# Mutations in a minibinder against a phage head closure protein

Target, a phage head closure protein from Bacteroidaceae: MRAGDLNERVTFQKKTTEKSDFGGSSVTWVDDFSTNATVTFRNGQRLLDSKEIFNQYIFAFYIRIFHKVDESMRIIYDGKKYKILSIYKNKAIQAIEIIGELINE

Starting design, a 74-residue minibinder: SKLSKEDILEAVGDALMENPEVLPEGVPDEERYEVARRALREILRRYGVSDFSEEEAEELVKEAVKTLLEALRQ

Predicted complex (target, then binder):
Amino acid sequence: MRAGDLNERVTFQKKTTEKSDFGGSSVTWVDDFSTNATVTFRNGQRLLDSKEIFNQYIFAFYIRIFHKVDESMRIIYDGKKYKILSIYKNKAIQAIEIIGELINE
Amino acid sequence: SKLSKEDILEAVGDALMENPEVLPEGVPDEERYEVARRALREILRRYGVSDFSEEEAEELVKEAVKTLLEALRQ
């Protein structure tokens, strides 16, 4: 993978858990790092037959292989939040492939 | 734009991967540091940053090399 192919900007966030005053935990997301990435829209499976229609937006994010990421983090891209579904270190292209699902707000 | 720690890490990492002969275990760290110093000087020049002390630069080089080698060897 060439550095010139990384033309998008993404931010990785870590969750922190705070004690809740009302009987539960509260999650706060803090920025961990930002980096350039290649972002590719993937067709998630969409069930359009029968009575149910739902949207699932799946993206692949490619970043340099030496960043530390795990599935508990999330991605901010273009003002939108993505849940990490999988992380794959692809040594053949020297990149990390991260599959993310758009989180509704 | 402001030069970040992550920008420096990426520049050093790209340089190490472009010089893979310094990556194997057993290569003296000084050879890795020389690659990292070259990358740091280049990115500082590119961003117009000139106020880095020699001591600060050397600490950044050593930390970046350690971090990147750990990440590359997983």

The binder meets the target mainly through helix 1. Binder E10 hydrogen-bonds to target T35 and H67, and both E10 and D14 form salt bridges with target R64. Binder E6 rests against F33 on a target strand. In a target loop, the aromatic ring of F66 contacts binder M17 from helix 1 and L68 and A71 from helix 3.

All structures and binding effects described here are computed, and none is measured. Each mutant is made from the running best, initially the starting design.

## E10->D + M17->K

All told, the E10->D + M17->K mutant is predicted to bind more weakly than the starting design. E10->D shortens the acid that reaches target T35, R64 and H67, while M17->K puts a charge where methionine lies against target F66 and Q94. The mutant cannot be placed reliably, so its new contacts are unknown. The starting design stays.

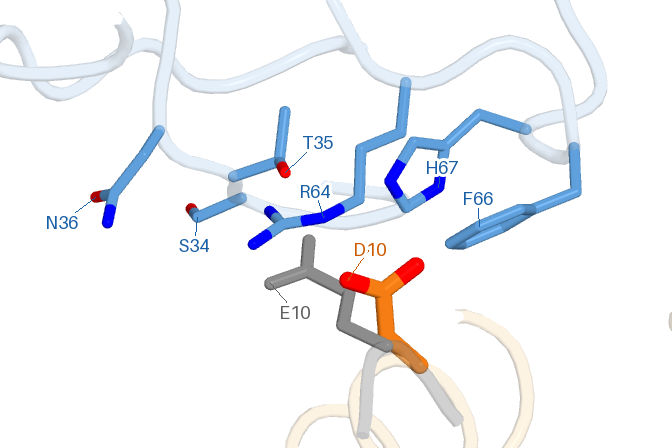
E10->D overlaid on the earlier pose near target T35, R64 and H67, with the old side chain gray, the new one orange and target residues blue. In every panel, a dashed line is a polar contact in that particular model; only those that persist from model to model count as bonds in the text.

## E6->D + L72->R

E6->D + L72->R is flagged as probably looser than the running best in the prediction. Before mutation, binder E6 leans on target F33 and L72 only grazes target I65. A shorter acid or a charge beside a nonpolar residue could be unfavorable, but no dependable pose is available to distinguish them.

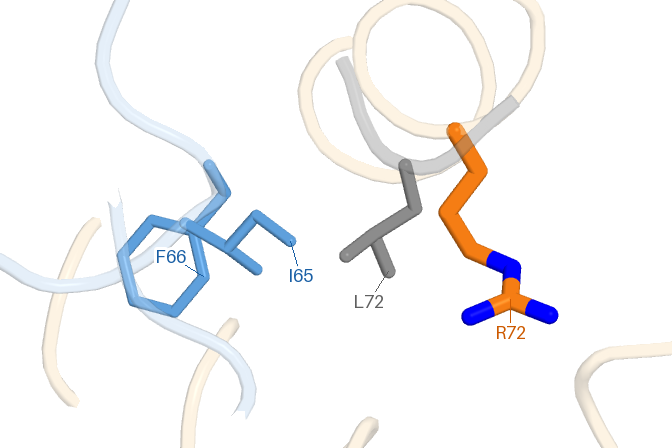
L72->R overlaid on the earlier pose, beside target I65 and F66.

## G13->Q + E70->R

With G13->Q + E70->R, predicted binding weakens. Binder G13 has marginal contact with target F66, and E70 has no persistent partner on the target. The mutant's placement is uncertain. A polar amide may suit the aromatic ring poorly, although the charge reversal at position 70 could also contribute.

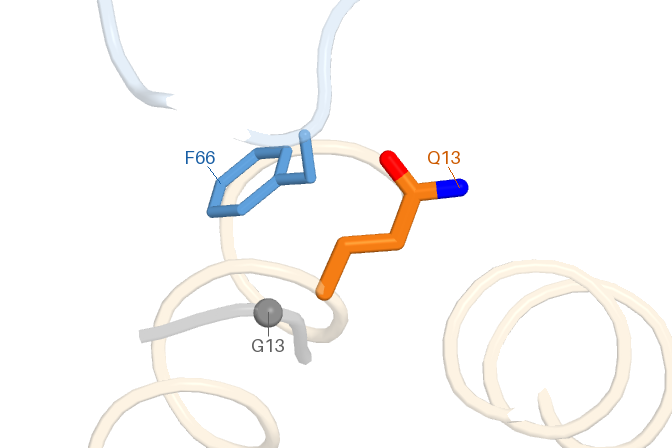
G13->Q overlaid on the earlier pose, beside target F66.

## E10->D + L68->I

The E10->D + L68->I mutant is modelled as a better binder than the running best, and both mutations are carried forward. Binder D10 keeps the hydrogen bonds to target T35 and H67 and the salt bridge with R64, while giving up glutamate's packing against F66 and H67. I68 contacts target F66, as leucine does. Elsewhere, binder D7 gains a salt bridge with target R9, and E6 settles against target H67.

The shorter acid may let helix 1 sit more favorably. However, E10->D also appears in the unfavorable pair with M17->K, so the accompanying mutation matters and neither change earns sole credit.

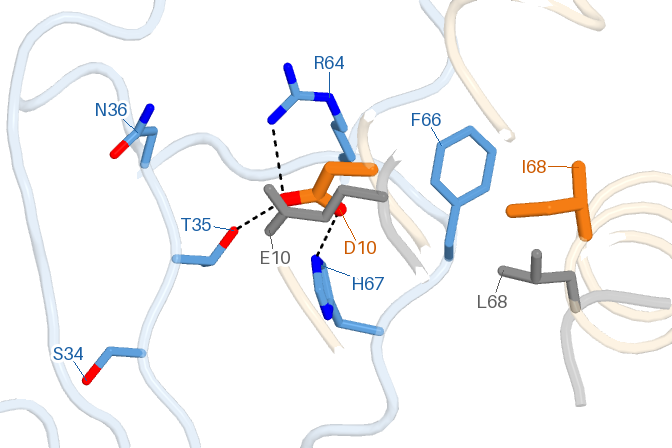
E10->D + L68->I among target T35, R64, F66 and H67.

## E6->G + G13->Y

Overall, the E6->G + G13->Y mutant is predicted to bind far more strongly. Binder Y13 lies against target R64 and F66, where glycine offers almost nothing. An aromatic ring plausibly suits both the flat guanidinium group and the phenyl ring. G6 gives up glutamate's packing against target F33 and H67, and only skims that surface.

Removing this side chain may let the binder's N-terminus approach the target strand: S4 gains packing and a hydrogen bond to the backbone of target S34, and K5 now lies against target D32. Binder M17 loses target F66 and Q94, and D10 loses its packing against target R64 but keeps the salt bridge. The mutations are not tested separately, and both join D10 and I68 in the running best.

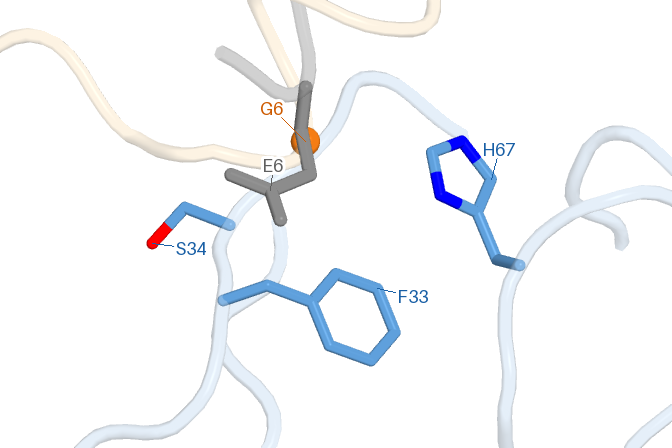
E6->G beside target F33, S34 and H67.

## S4->F + G6->H

S4->F + G6->H registers as much looser than the running best in the prediction. Phenylalanine lacks the hydroxyl with which binder S4 bonds to the backbone of target S34, and histidine adds bulk beside target F33 and H67. Crowding is a reasonable inference, though no reliable pose confirms it.

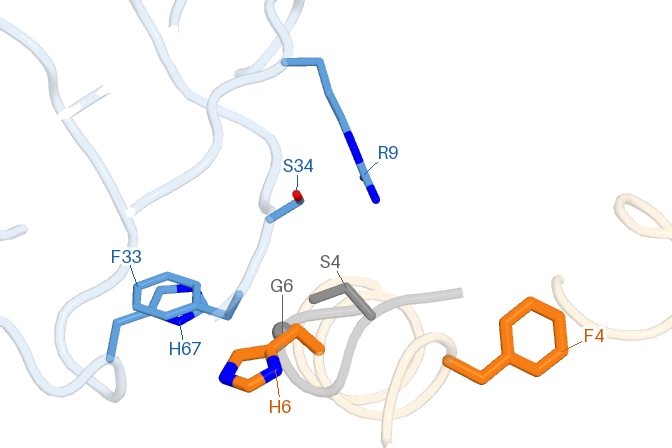
S4->F + G6->H near target R9, F33, S34 and H67.

## G6->A + L72->Y

With G6->A + L72->Y, computed binding weakens sharply. Binder A6 presses against target F33, while S4 loses its packing with target S34 and K5 its packing with target D32 and F33. Y72, like leucine, hardly reaches target Q94. This suggests that even a methyl group at position 6 displaces the N-terminus, although a cost from Y72 is not excluded.

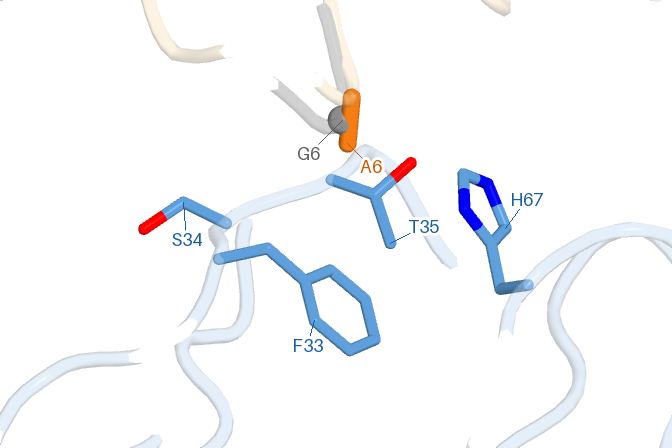
G6->A beside target F33, S34, T35 and H67.

## D7->S + D10->G

The D7->S + D10->G mutant is expected to be a far worse binder than the running best. It removes the acids that pair with target R9 and R64, including the side chain that hydrogen-bonds to target T35 and H67. Its pose is unresolved, consistent with the loss of polar anchors.

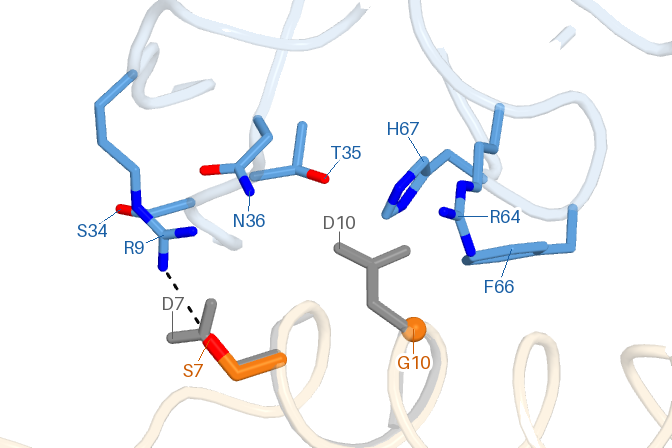
D7->S + D10->G near target R9, T35, R64 and H67.

## Y13->F + Q74->R

On balance, the Y13->F + Q74->R mutant is predicted to bind more weakly. Binder F13 retains tyrosine's contacts with target R64 and F66. At position 74, a backbone hydrogen bond to target K91 gives way to a positive charge near that lysine. Repulsion is a likely cause, but the missing tyrosine hydroxyl may also matter.

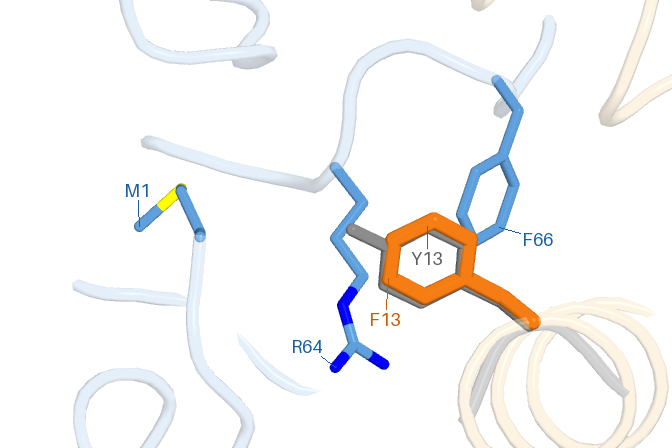
Y13->F beside target M1, R64 and F66.

## D7->I + L9->M

D7->I + L9->M is flagged as far looser in modelled binding. Binder I7 exchanges the salt bridge with target R9 for packing against R9, S34 and T35 and a hydrogen bond between its backbone and that of S34. M9 keeps target F66 but loses H67, and binder K5 loses its hold on target D32 and F33.

New hydrogen bonds appear from binder D10 to the backbone of target N36 and from binder Y47 to target R9. These additions apparently fail to replace the lost charge pairs and packing.

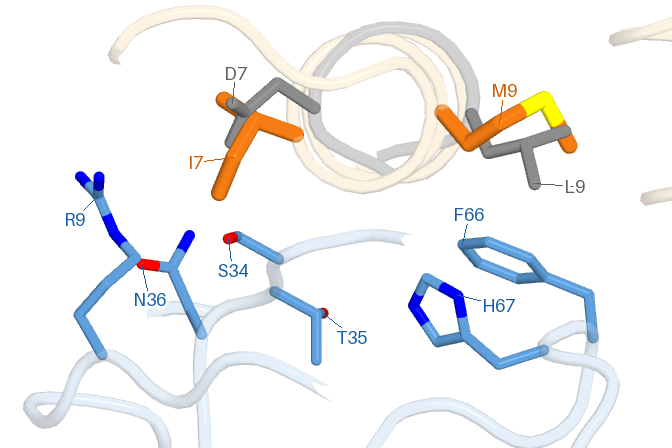
D7->I + L9->M near target R9, S34, F66 and H67.

## S4->M + Y13->E

With S4->M + Y13->E, predicted binding falls steeply. Methionine cannot reproduce serine's hydroxyl bond to target S34. Glutamate could in principle pair with target R64, but it removes the ring that covers R64 and F66. Either loss may matter, and no trustworthy pose emerges.

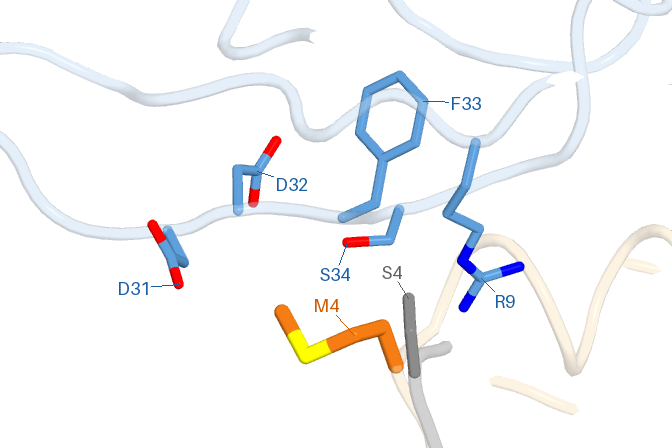
S4->M near target R9, D32, F33 and S34.

## D10->V + D14->I

The D10->V + D14->I mutant is computed to be a much poorer binder than the running best. The acids that pair with target R64 become branched hydrocarbons, and valine's side chain cannot hydrogen-bond to target T35 or H67. The placement is uncertain, but these polar target groups are probably left without partners.

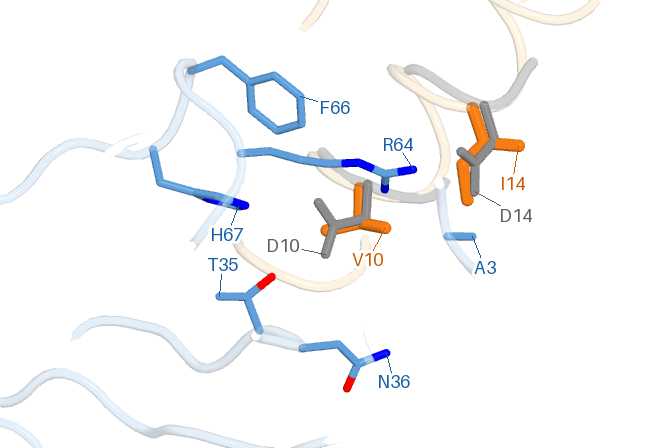
D10->V + D14->I overlaid on the earlier pose, near target T35, R64 and H67.

## G6->N + L9->A

All told, the G6->N + L9->A mutant is predicted to bind far more weakly. Binder N6 contacts target F33 and hydrogen-bonds to H67 and the S34 backbone. However, binder S4 loses its own bond and packing with target S34, and K5 no longer lies against target D32. The smaller A9 reaches target F66 but not H67. Asparagine seems to gain its contacts at its neighbors' expense, and trimming leucine may add to the cost.

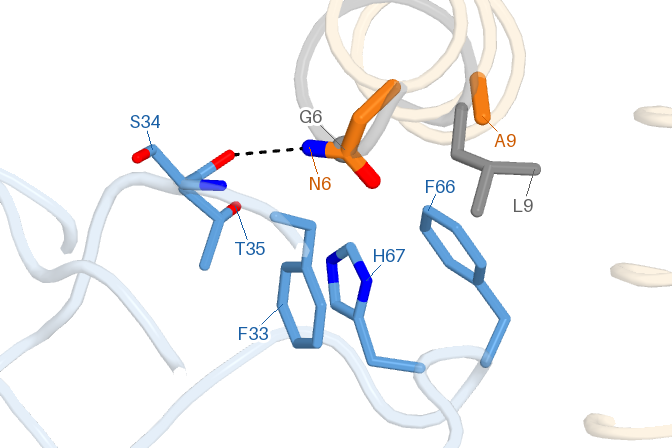
G6->N + L9->A near target F33, S34, F66 and H67.

## D7->M + L9->E

D7->M + L9->E comes out much looser than the running best in the prediction. Binder M7 touches target R9 without pairing with its charge, and E9 places an acid against target F66 while losing H67. Binder S4 loses packing with target S34, and K5 loses its packing and salt bridge with target D32. Added contacts, from the binder K2 backbone to target R9 and from D10 to target N36 and R64, appear insufficient to compensate.

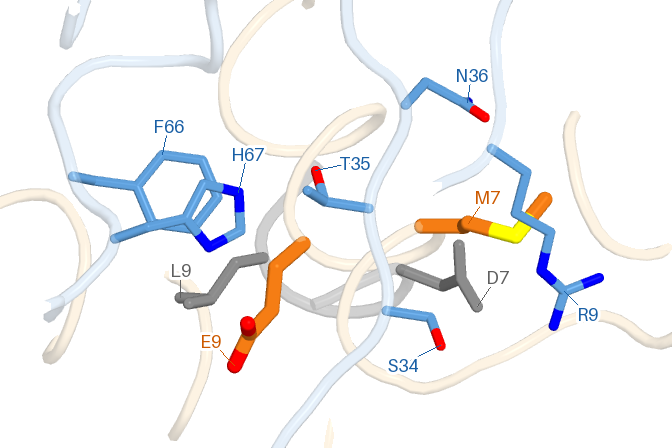
D7->M + L9->E near target R9, S34, F66 and H67.

## K2->R + I68->F

With K2->R + I68->F, modelled binding weakens greatly. Binder position 2 only brushes target R9 with either side chain. I68 sits against target F66, whereas the larger F68 scarcely meets it. The rigid ring probably fits this space less well than an aliphatic chain, though its effect is not isolated.

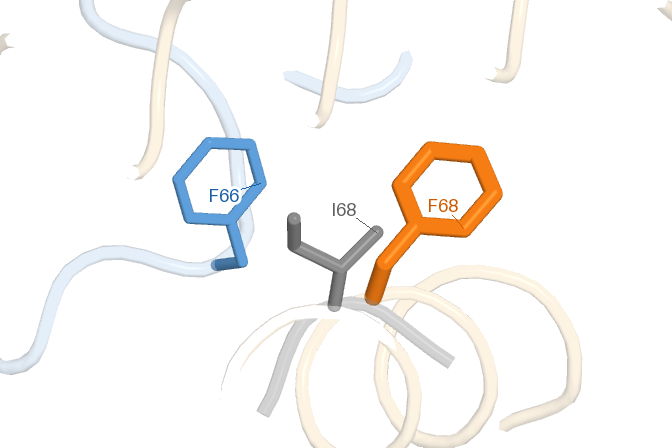
I68->F beside target F66.

## Y13->Q + A71->M

The Y13->Q + A71->M mutant is predicted to be a far worse binder than the running best. Glutamine removes the aromatic surface facing target R64 and F66, and methionine adds length where alanine already meets target I65 and F66. Lost packing and crowding are both plausible, but the bound arrangement is undetermined.

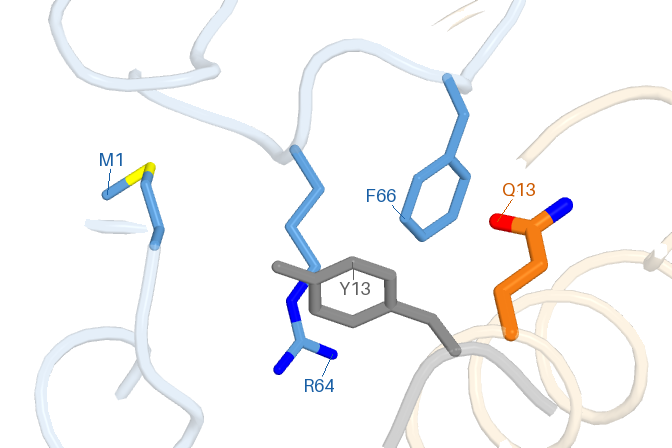
Y13->Q overlaid on the earlier pose, beside target M1, R64 and F66.

## D7->N + L72->M

Overall, the D7->N + L72->M mutant is expected to bind much more weakly. Binder N7 replaces the salt bridge to target R9 with a hydrogen bond, while position 72 stays at the fringe of target Q94. Because asparagine nearly preserves aspartate's shape, the result points to the charge at position 7, with the caveat that M72 changes too.

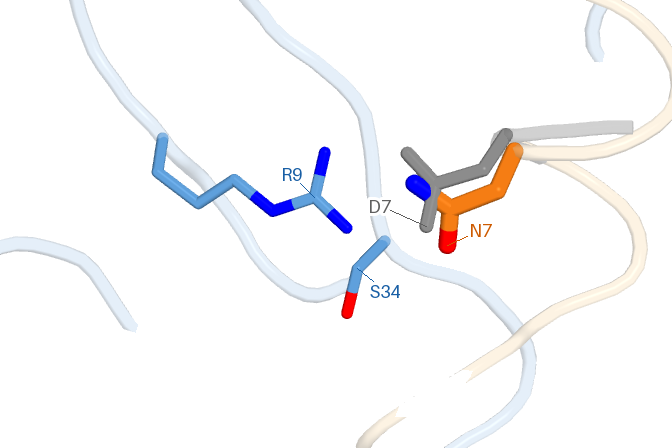
D7->N beside target R9 and S34.

## D10->S + Q74->M

D10->S + Q74->M is flagged as far looser in computed binding. Binder S10 only skirts target T35, R64 and H67, without aspartate's hydrogen bonds or salt bridge, and L9 loses target H67. M74 retains the backbone bond to target K91 and adds packing there, so the loss at position 10 is the likelier cause.

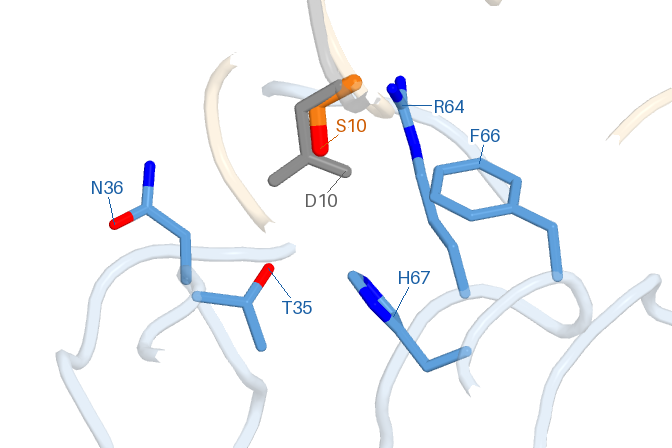
D10->S among target T35, R64, F66 and H67.

## G6->A + D7->S

With G6->A + D7->S, predicted binding drops markedly. Binder A6 again presses on target F33, and S7 loses the salt bridge with target R9, merely grazing S34. Binder S4 loses its bond and packing with target S34, and K5 its packing with target D32. Both mutants containing A6 thus disturb the N-terminal contacts, which supports a steric role for glycine.

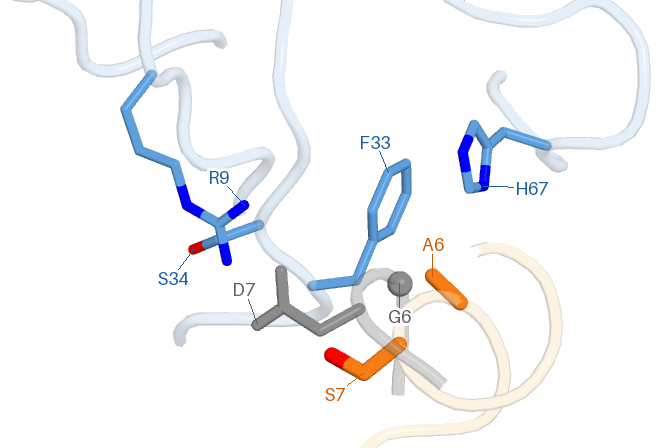
G6->A + D7->S near target R9, F33, S34 and H67.

## The final design and the target's preferences

The best design overall carries E6->G + E10->D + G13->Y + L68->I. It is predicted to bind far more strongly than the starting design, and its interface is modelled with confidence.

Final sequence: SKLSKGDILDAVYDALMENPEVLPEGVPDEERYEVARRALREILRRYGVSDFSEEEAEELVKEAVKTILEALRQ

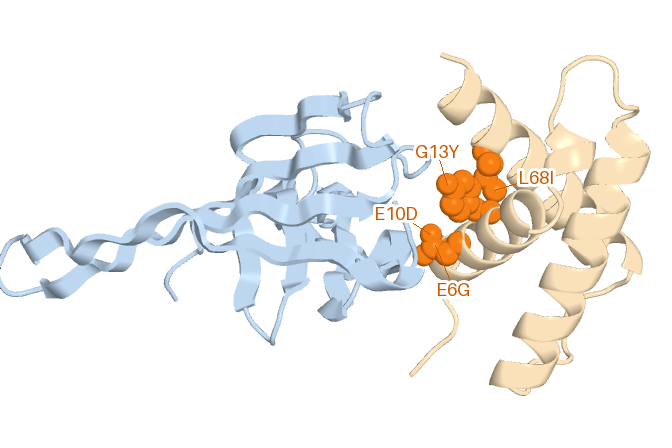
The final complex, with the target pale blue, the binder pale orange and the side chains that differ from the start as orange spheres.

The predictions favor acids along binder helix 1: D7 for target R9, D10 for target T35, R64 and H67, and D14 for target R64. Around target F66, they favor a fitted, largely nonpolar surface, with leucine at binder position 9, tyrosine at 13, isoleucine at 68 and a small alanine at 71. Glycine at binder position 6 appears to leave room for S4 to bond to the target S34 backbone and for K5 to pair with target D32.

The predictions disfavor mutants that neutralize binder position 7 or 10, replace G6 or L9, put bulk at 4, 68 or 71, place a nonaromatic polar residue at 13, or bring a positive charge near target K91. Because the mutations come in pairs, each of these preferences is an inference. Across the series, new contacts do not improve predicted binding when they come at the expense of the salt bridges and the N-terminal fit against the target strand.